Researcher: The target is a helix-turn-helix family protein from Paraburkholderia: MSASLKGPDPSTPLVSLRDVLAFNVRSYRVAKMLSQEQLGFAAGLDRTFVSQVERARVNVSVDNIERLAVALDVAGSDLLKVPHPE

The starting minibinder is: SYEERERSYMEAILPLFLIARKHFEEGSPESLRRAALAFGRFATLSARAARELGMSVEELLRKVAERYGSMSLEEARELARRVDEYMARQQ

In silico complex, binder last:
């Protein structure tokens, strides 16, 4: 199984909203069994851009958050919600 | 390879269709908005995939239907009509 299908480390410190978005996009993507390439296809975004989102290395527009949310079948607010520890 | 790319496209196309159908079935105003967005992505991705794979959209969607069995070309056409009707009412 490739590293791209491994969920985020639940102990990852989430300091910025970019960190929160990165964590949530990766978490939902892996839960849907989608590769970064497949999420990119579904959202109309390059695989490289998806990779940068998941690494918290890029500013993500509201429109691109919506594209990701549609592809992952979640609300845009779910992507920006700080995950709670279980 | 061409076969890996074809499969990757088909695996991204099918969930978008299913998301759109689910939200049309739910029918609330918010669900209908989400259905239209998901169907738009489905249609755009299908057209791009068909172009890059050298086939028609109809041929591609028929392959998706045959491989997975959870959608049909007739259903995709019906959802397209429903999206058109929904969009006309928003205008």
């Amino acid at each position: 199984m490739s590293a791209s299908l491994k969920g985020p480390d639940p102990s990852t410190p989430l300091v910025s909203l970019r960190d929160v978005l990165a964590f949530n996009v990766r978490s939902y993507r892996v839960a849907k069994m989608l590769s970064q390439e497949q999420l990119g296809f579904a959202a109309g975004l390059d695989r490289t851009f998806v990779s940068q989102v998941e690494r918290a290395r890029v500013n993500v527009s509201v429109d691109n958050i919506e594209r990701l949310a549609v592809a992952l079948d979640v609300a845009g607010s779910d992507l920006l919600k700080v995950p709670h520890p279980e | 390879s061409y076969e890996e790319r074809e499969r990757s496209y088909m695996e991204a196309i099918l969930p978008l269709f299913l998301i759109a159908r689910k939200h049309f079935e739910e029918g609330s105003p918010e669900s209908l908005r989400r259905a239209a967005l998901a169907f738009g992505r489905f249609a755009t991705l299908s057209a791009r995939a068909a172009r890059e794979l050298g086939m028609s959209v109809e041929e591609l969607l028929r392959k998706v239907a045959e491989r997975y069995g959870s959608m049909s070309l007739e259903e995709a056409r019906e959802l397209a009509r429903r999206v058109d009707e929904y969009m006309a009412r928003q205008q």

Modeller: Every structure and every effect on binding here is a model's prediction, not a measurement.

Researcher: Binder Ile19 rests against target Asp73. What does I19T do?

Modeller: It is expected to hurt badly, and the model cannot place the binder with confidence. Threonine is smaller and more polar, so it probably loses the close fit of isoleucine.

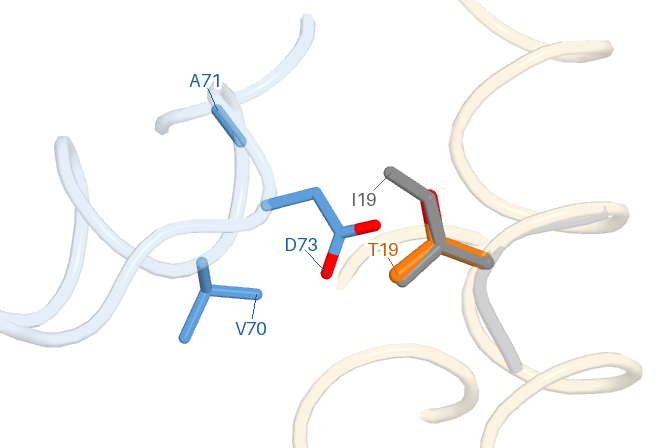
I19T laid onto the template's pose near target Val70, Ala71 and Asp73, with the old side chain gray, the new one orange and the target's residues blue. These views use one predicted model apiece and draw its polar contacts as dashes; only those that persist from model to model count as bonds in the text.

Researcher: Binder Ala38 grazes target Val70. How does A38P fare?

Modeller: It scores far below the template, with no reliable binding mode. Proline cannot donate a backbone hydrogen bond and likely distorts the binder's second helix.

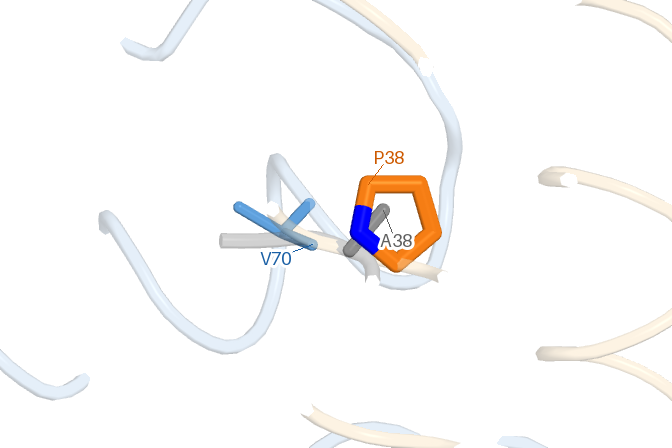
A38P beside target Val70.

Researcher: What about R34Y, where the binder's arginine forms a salt bridge with target Asp73?

Modeller: That mutant is less likely to bind, by the model. The tyrosine lies against target Val70 and hydrogen-bonds to the backbone of Val74, but this apparently does not repay the lost charge pair.

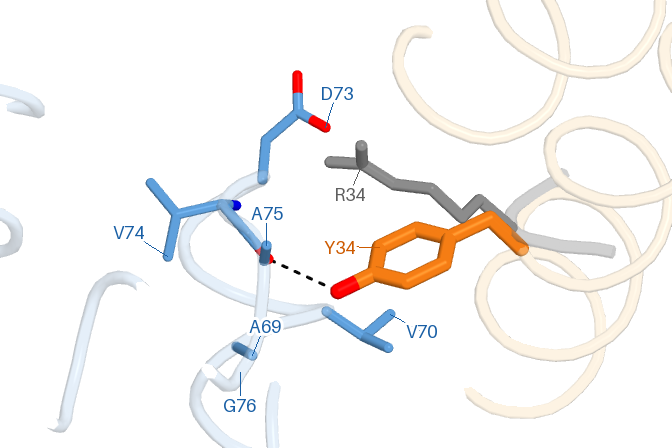
R34Y with target Val70, Asp73, Val74 and their neighbours.

Researcher: And A38E, at the binder alanine that brushes target Val70?

Modeller: It is predicted to be very damaging, leaving the pose uncertain. Glutamate suits helices, so the likely trouble is a larger, negative side chain near the target's nonpolar Val70 and acidic Asp73.

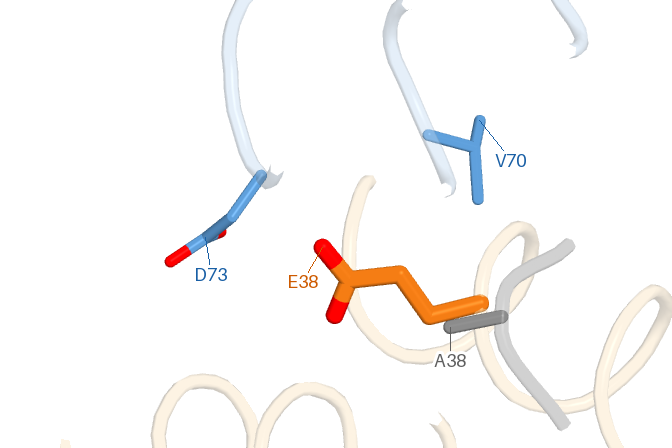
A38E with target Val70 and Asp73.

Researcher: Does I19V change how the binder's isoleucine site, against target Asp73, performs?

Modeller: The mutant comes out far behind in the prediction, although valine still touches Asp73. It is nonpolar and just one carbon shorter, which suggests that the site needs isoleucine's reach as well as its greasiness.

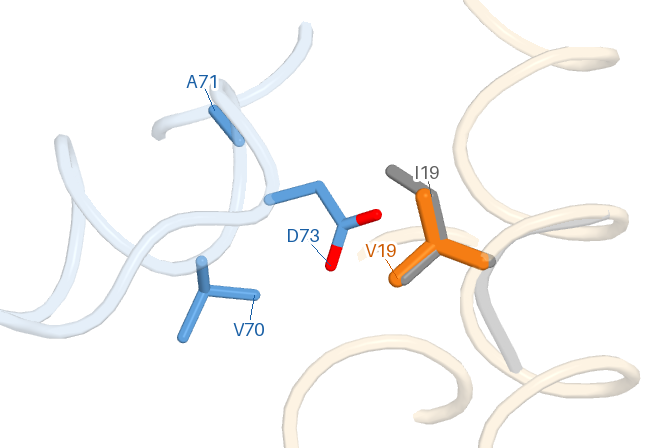
I19V near target Val70, Ala71 and Asp73.

Researcher: Binder Leu45 leans on target Phe41. What happens with L45D?

Modeller: It is expected to hurt severely, and no dependable complex emerges. Aspartate presumably gives up a hydrophobic contact and puts a water-loving charge against the aromatic ring.

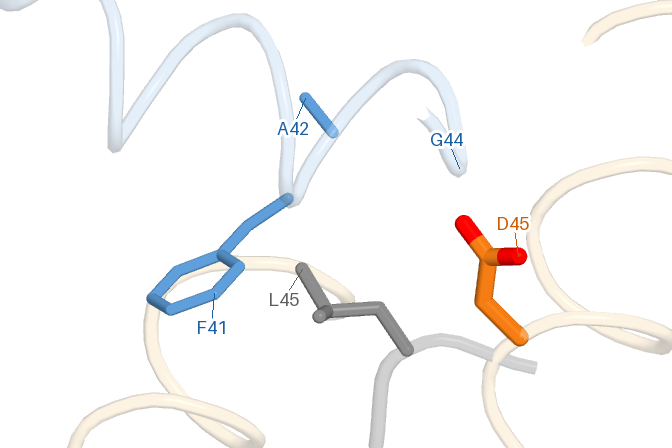
L45D with target Phe41, Ala42 and Gly44.

Researcher: Binder Arg33 makes a salt bridge with target Glu66. How about R33W?

Modeller: It is predicted to be tolerated, scoring about level with the template. Tryptophan only skims Glu66. Elsewhere, binder Arg34 gains contact with target Val74, and binder Arg41 with target Val70. The hydrogen bond from binder Glu11 to target Gln38 disappears, as does binder Leu45's contact with target Phe41. Either these shifts cancel or the salt bridge matters little.

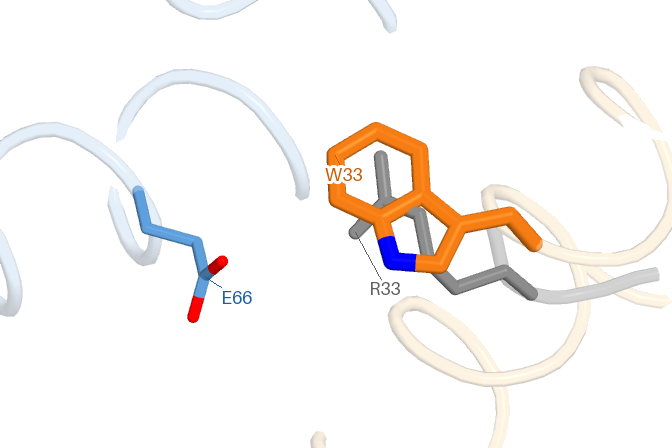
R33W beside target Glu66.

Researcher: Binder Ala12 sits against target Phe41. What does the model make of A12P?

Modeller: This mutant is much less likely to bind, by the model, which finds no convincing placement. Proline probably bends the binder's first helix right where it meets the target.

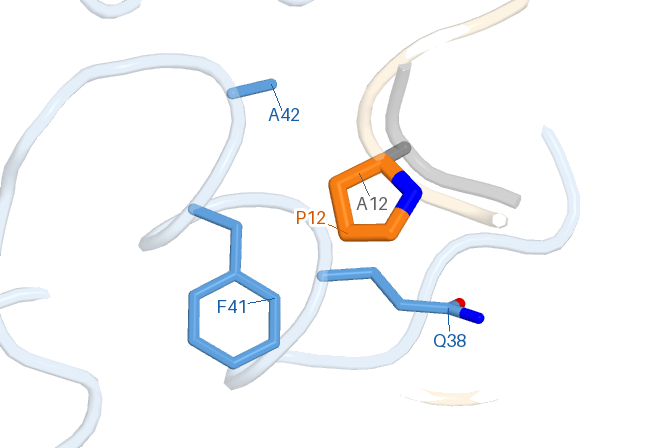
A12P laid onto the template's pose near target Gln38, Phe41 and Ala42.

Researcher: What does K22L do, given that the binder's lysine pairs with target Asp73?

Modeller: It scores far below the template, and the docking becomes uncertain. Leucine cannot form a salt bridge, so Asp73 likely loses an important partner. Together with R34Y, this suggests that the aspartate wants positive charges from both helices.

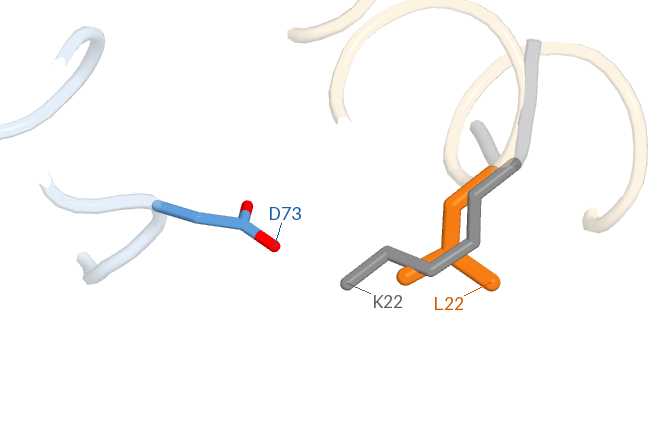
K22L laid onto the template's pose beside target Asp73.

Researcher: Binder Leu16 contacts target Ala42. How does L16Y do?

Modeller: It is predicted to be highly damaging, with no trustworthy pose. The rigid ring and its hydroxyl may not fit the nonpolar space that leucine fills.

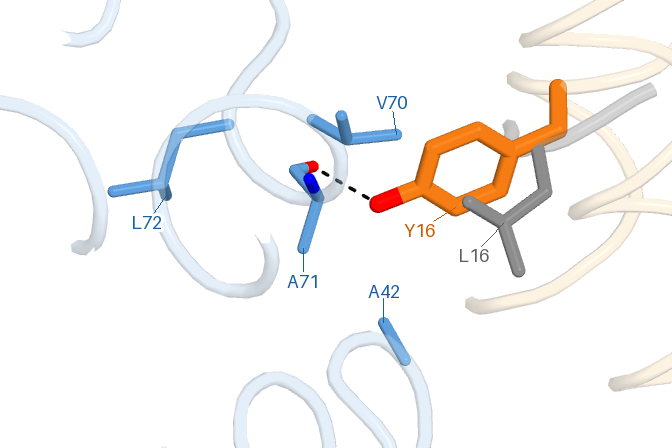
L16Y with target Ala42, Val70, Ala71 and Leu72.

Researcher: Binder Arg41 hydrogen-bonds to the backbone of target Phe41 and Ala42, and lies near the target's like-charged Arg67. What about R41P?

Modeller: It comes out far behind in the prediction, without a well-defined complex. Proline removes any repulsion from Arg67, but it cannot make those hydrogen bonds and probably kinks the helix. This mutant cannot separate the two costs.

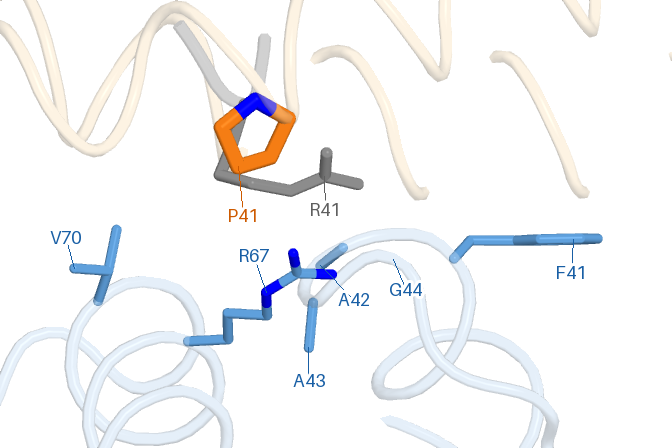
R41P with target Phe41, Ala42, Arg67 and nearby residues.

Researcher: Binder Pro15 has no consistent contact with the target. How does P15M fare?

Modeller: It is expected to help greatly, and this mutant becomes the template. Methionine reaches target Leu34, while binder Arg5 picks up a contact with target Phe41. The flexible, nonpolar side chain likely extends the hydrophobic interface, and removing proline may also steady the first helix.

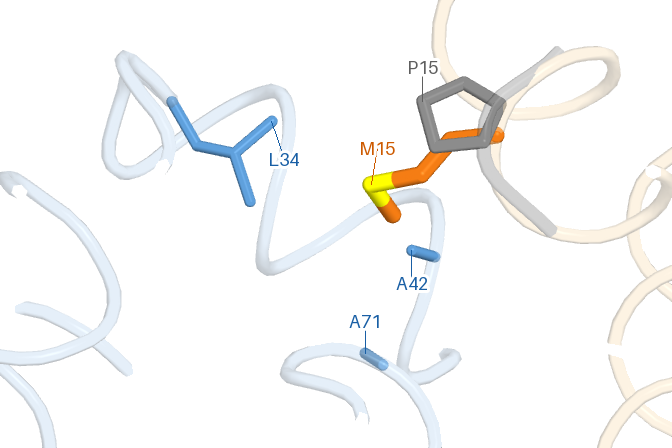
P15M with target Leu34, Ala42 and Ala71.

Researcher: On that template, binder Ile19 still meets target Asp73. What does I19L do?

Modeller: It scores below the template. Leucine keeps the Asp73 contact. Binder Ser8 gains a hydrogen bond to target Glu37, and binder Arg33 pairs with target Glu66. Binder Arg41 touches target Ala43 but loses its bond to the Ala42 backbone, and binder Arg5 leaves target Phe41. The contacts do not clearly explain the drop, but since leucine matches isoleucine in size, the branching pattern may matter too.

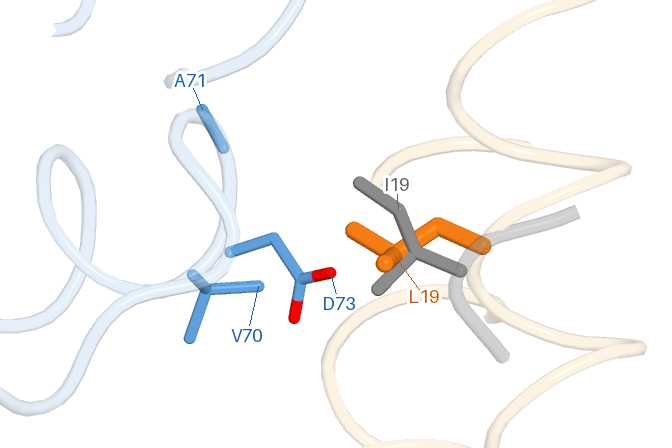
I19L near target Val70, Ala71 and Asp73.

Researcher: And L16A, at the binder leucine against target Ala42?

Modeller: It is expected to hurt a great deal, and the model settles on no firm pose. Alanine probably leaves a gap. With tyrosine also faring poorly, the site seems to need a medium-sized nonpolar side chain.

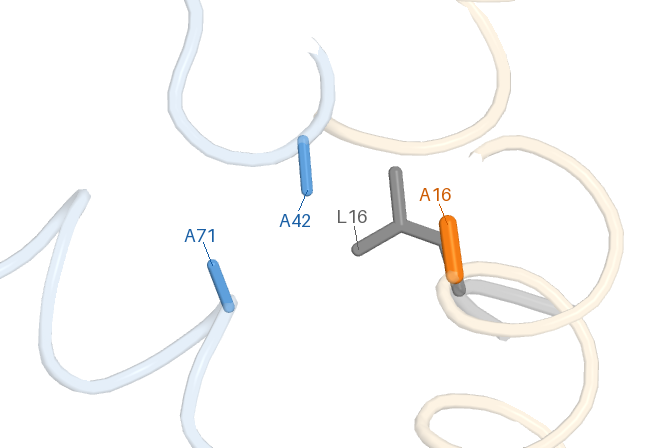
L16A laid onto the template's pose near target Ala42 and Ala71.

Researcher: In the current template, binder Ala12 lightly touches target Gln38, Phe41 and Ala42. What about A12V?

Modeller: It is predicted to be advantageous, and the template now carries it alongside P15M. Valine presses against all three residues, probably filling spare room without proline's disruption of the backbone. Binder Arg41 gains a hydrogen bond to the backbone of target Phe41 and a contact with Ala43, while binder Arg5 and Ser8 lose touch with Phe41.

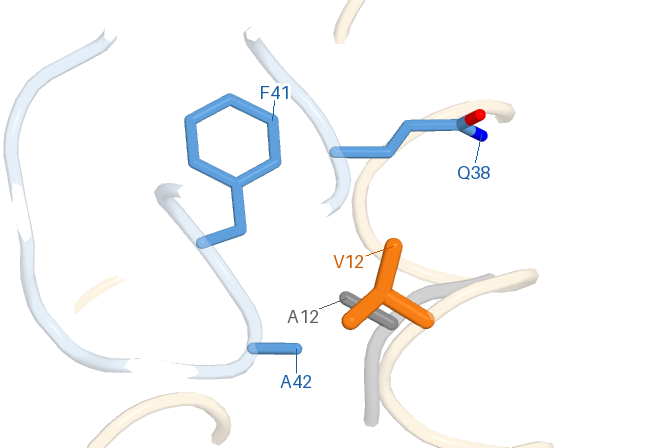
A12V with target Gln38, Phe41 and Ala42.

Researcher: What happens with R33M, where the binder's arginine pairs with target Glu66?

Modeller: The mutant comes out about even in the prediction, so the template stays. Methionine makes no lasting contact with the target. As tryptophan is also tolerated here, the salt bridge looks dispensable.

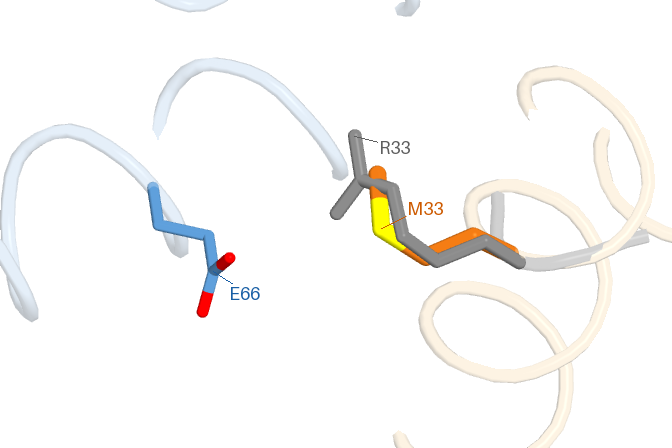
R33M beside target Glu66.

Researcher: Binder Gln90, in the fourth helix, has no regular contact with the target. How does Q90R do?

Modeller: It is expected to make little difference and is not carried forward. Arginine finds no partner on the target either, probably because the position is too distant.

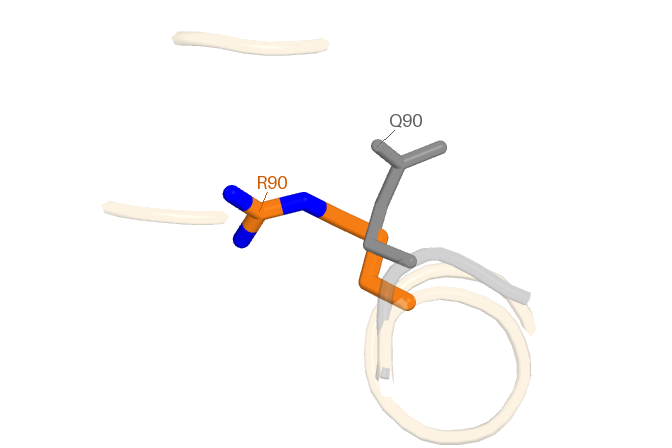
Q90R, with no target residue close enough to draw.

Researcher: Binder Tyr9 lies against target Phe41. What does Y9H do?

Modeller: It is predicted to be tolerated, with no real gain, so the template keeps tyrosine. Histidine holds the Phe41 contact, suggesting that a smaller flat ring serves about as well.

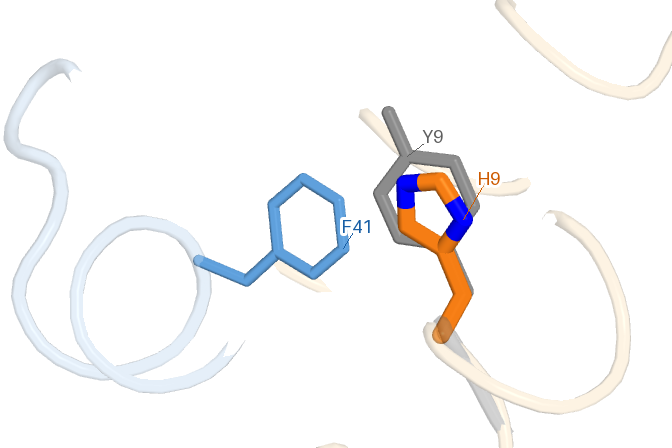
Y9H beside target Phe41.

Researcher: Which design is best overall?

Modeller: The one carrying P15M and A12V. It scores far above the starting design, and its predicted interface is confident. Its sequence is: SYEERERSYMEVILMLFLIARKHFEEGSPESLRRAALAFGRFATLSARAARELGMSVEELLRKVAERYGSMSLEEARELARRVDEYMARQQ

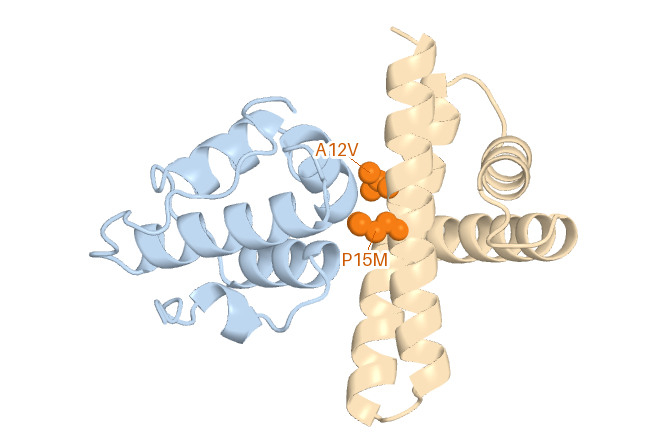
The whole final complex, with the target pale blue, the binder pale orange and the side chains that differ from the start as orange spheres.

Researcher: What does this target want from a binder?

Modeller: The predictions favor well-fitted nonpolar side chains over target Leu34, Phe41 and Ala42. On the binder, that means valine at 12, methionine at 15, leucine at 16 and 45, and a ring such as tyrosine or histidine at 9.

Around target Asp73, they favor the positive charges of binder Lys22 and Arg34, with isoleucine at 19. The best design also keeps binder Arg41 bonded to the target's backbone. Binder His23 bonds to target Asp73 and binder Leu37 covers target Val70, though no mutant tests either. Binder positions 33 and 90 appear forgiving.

The predictions argue against proline in the contacting helices, acidic residues at binder positions 38 and 45, removing Asp73's positive partners, and changing the size or shape of binder Leu16 or Ile19.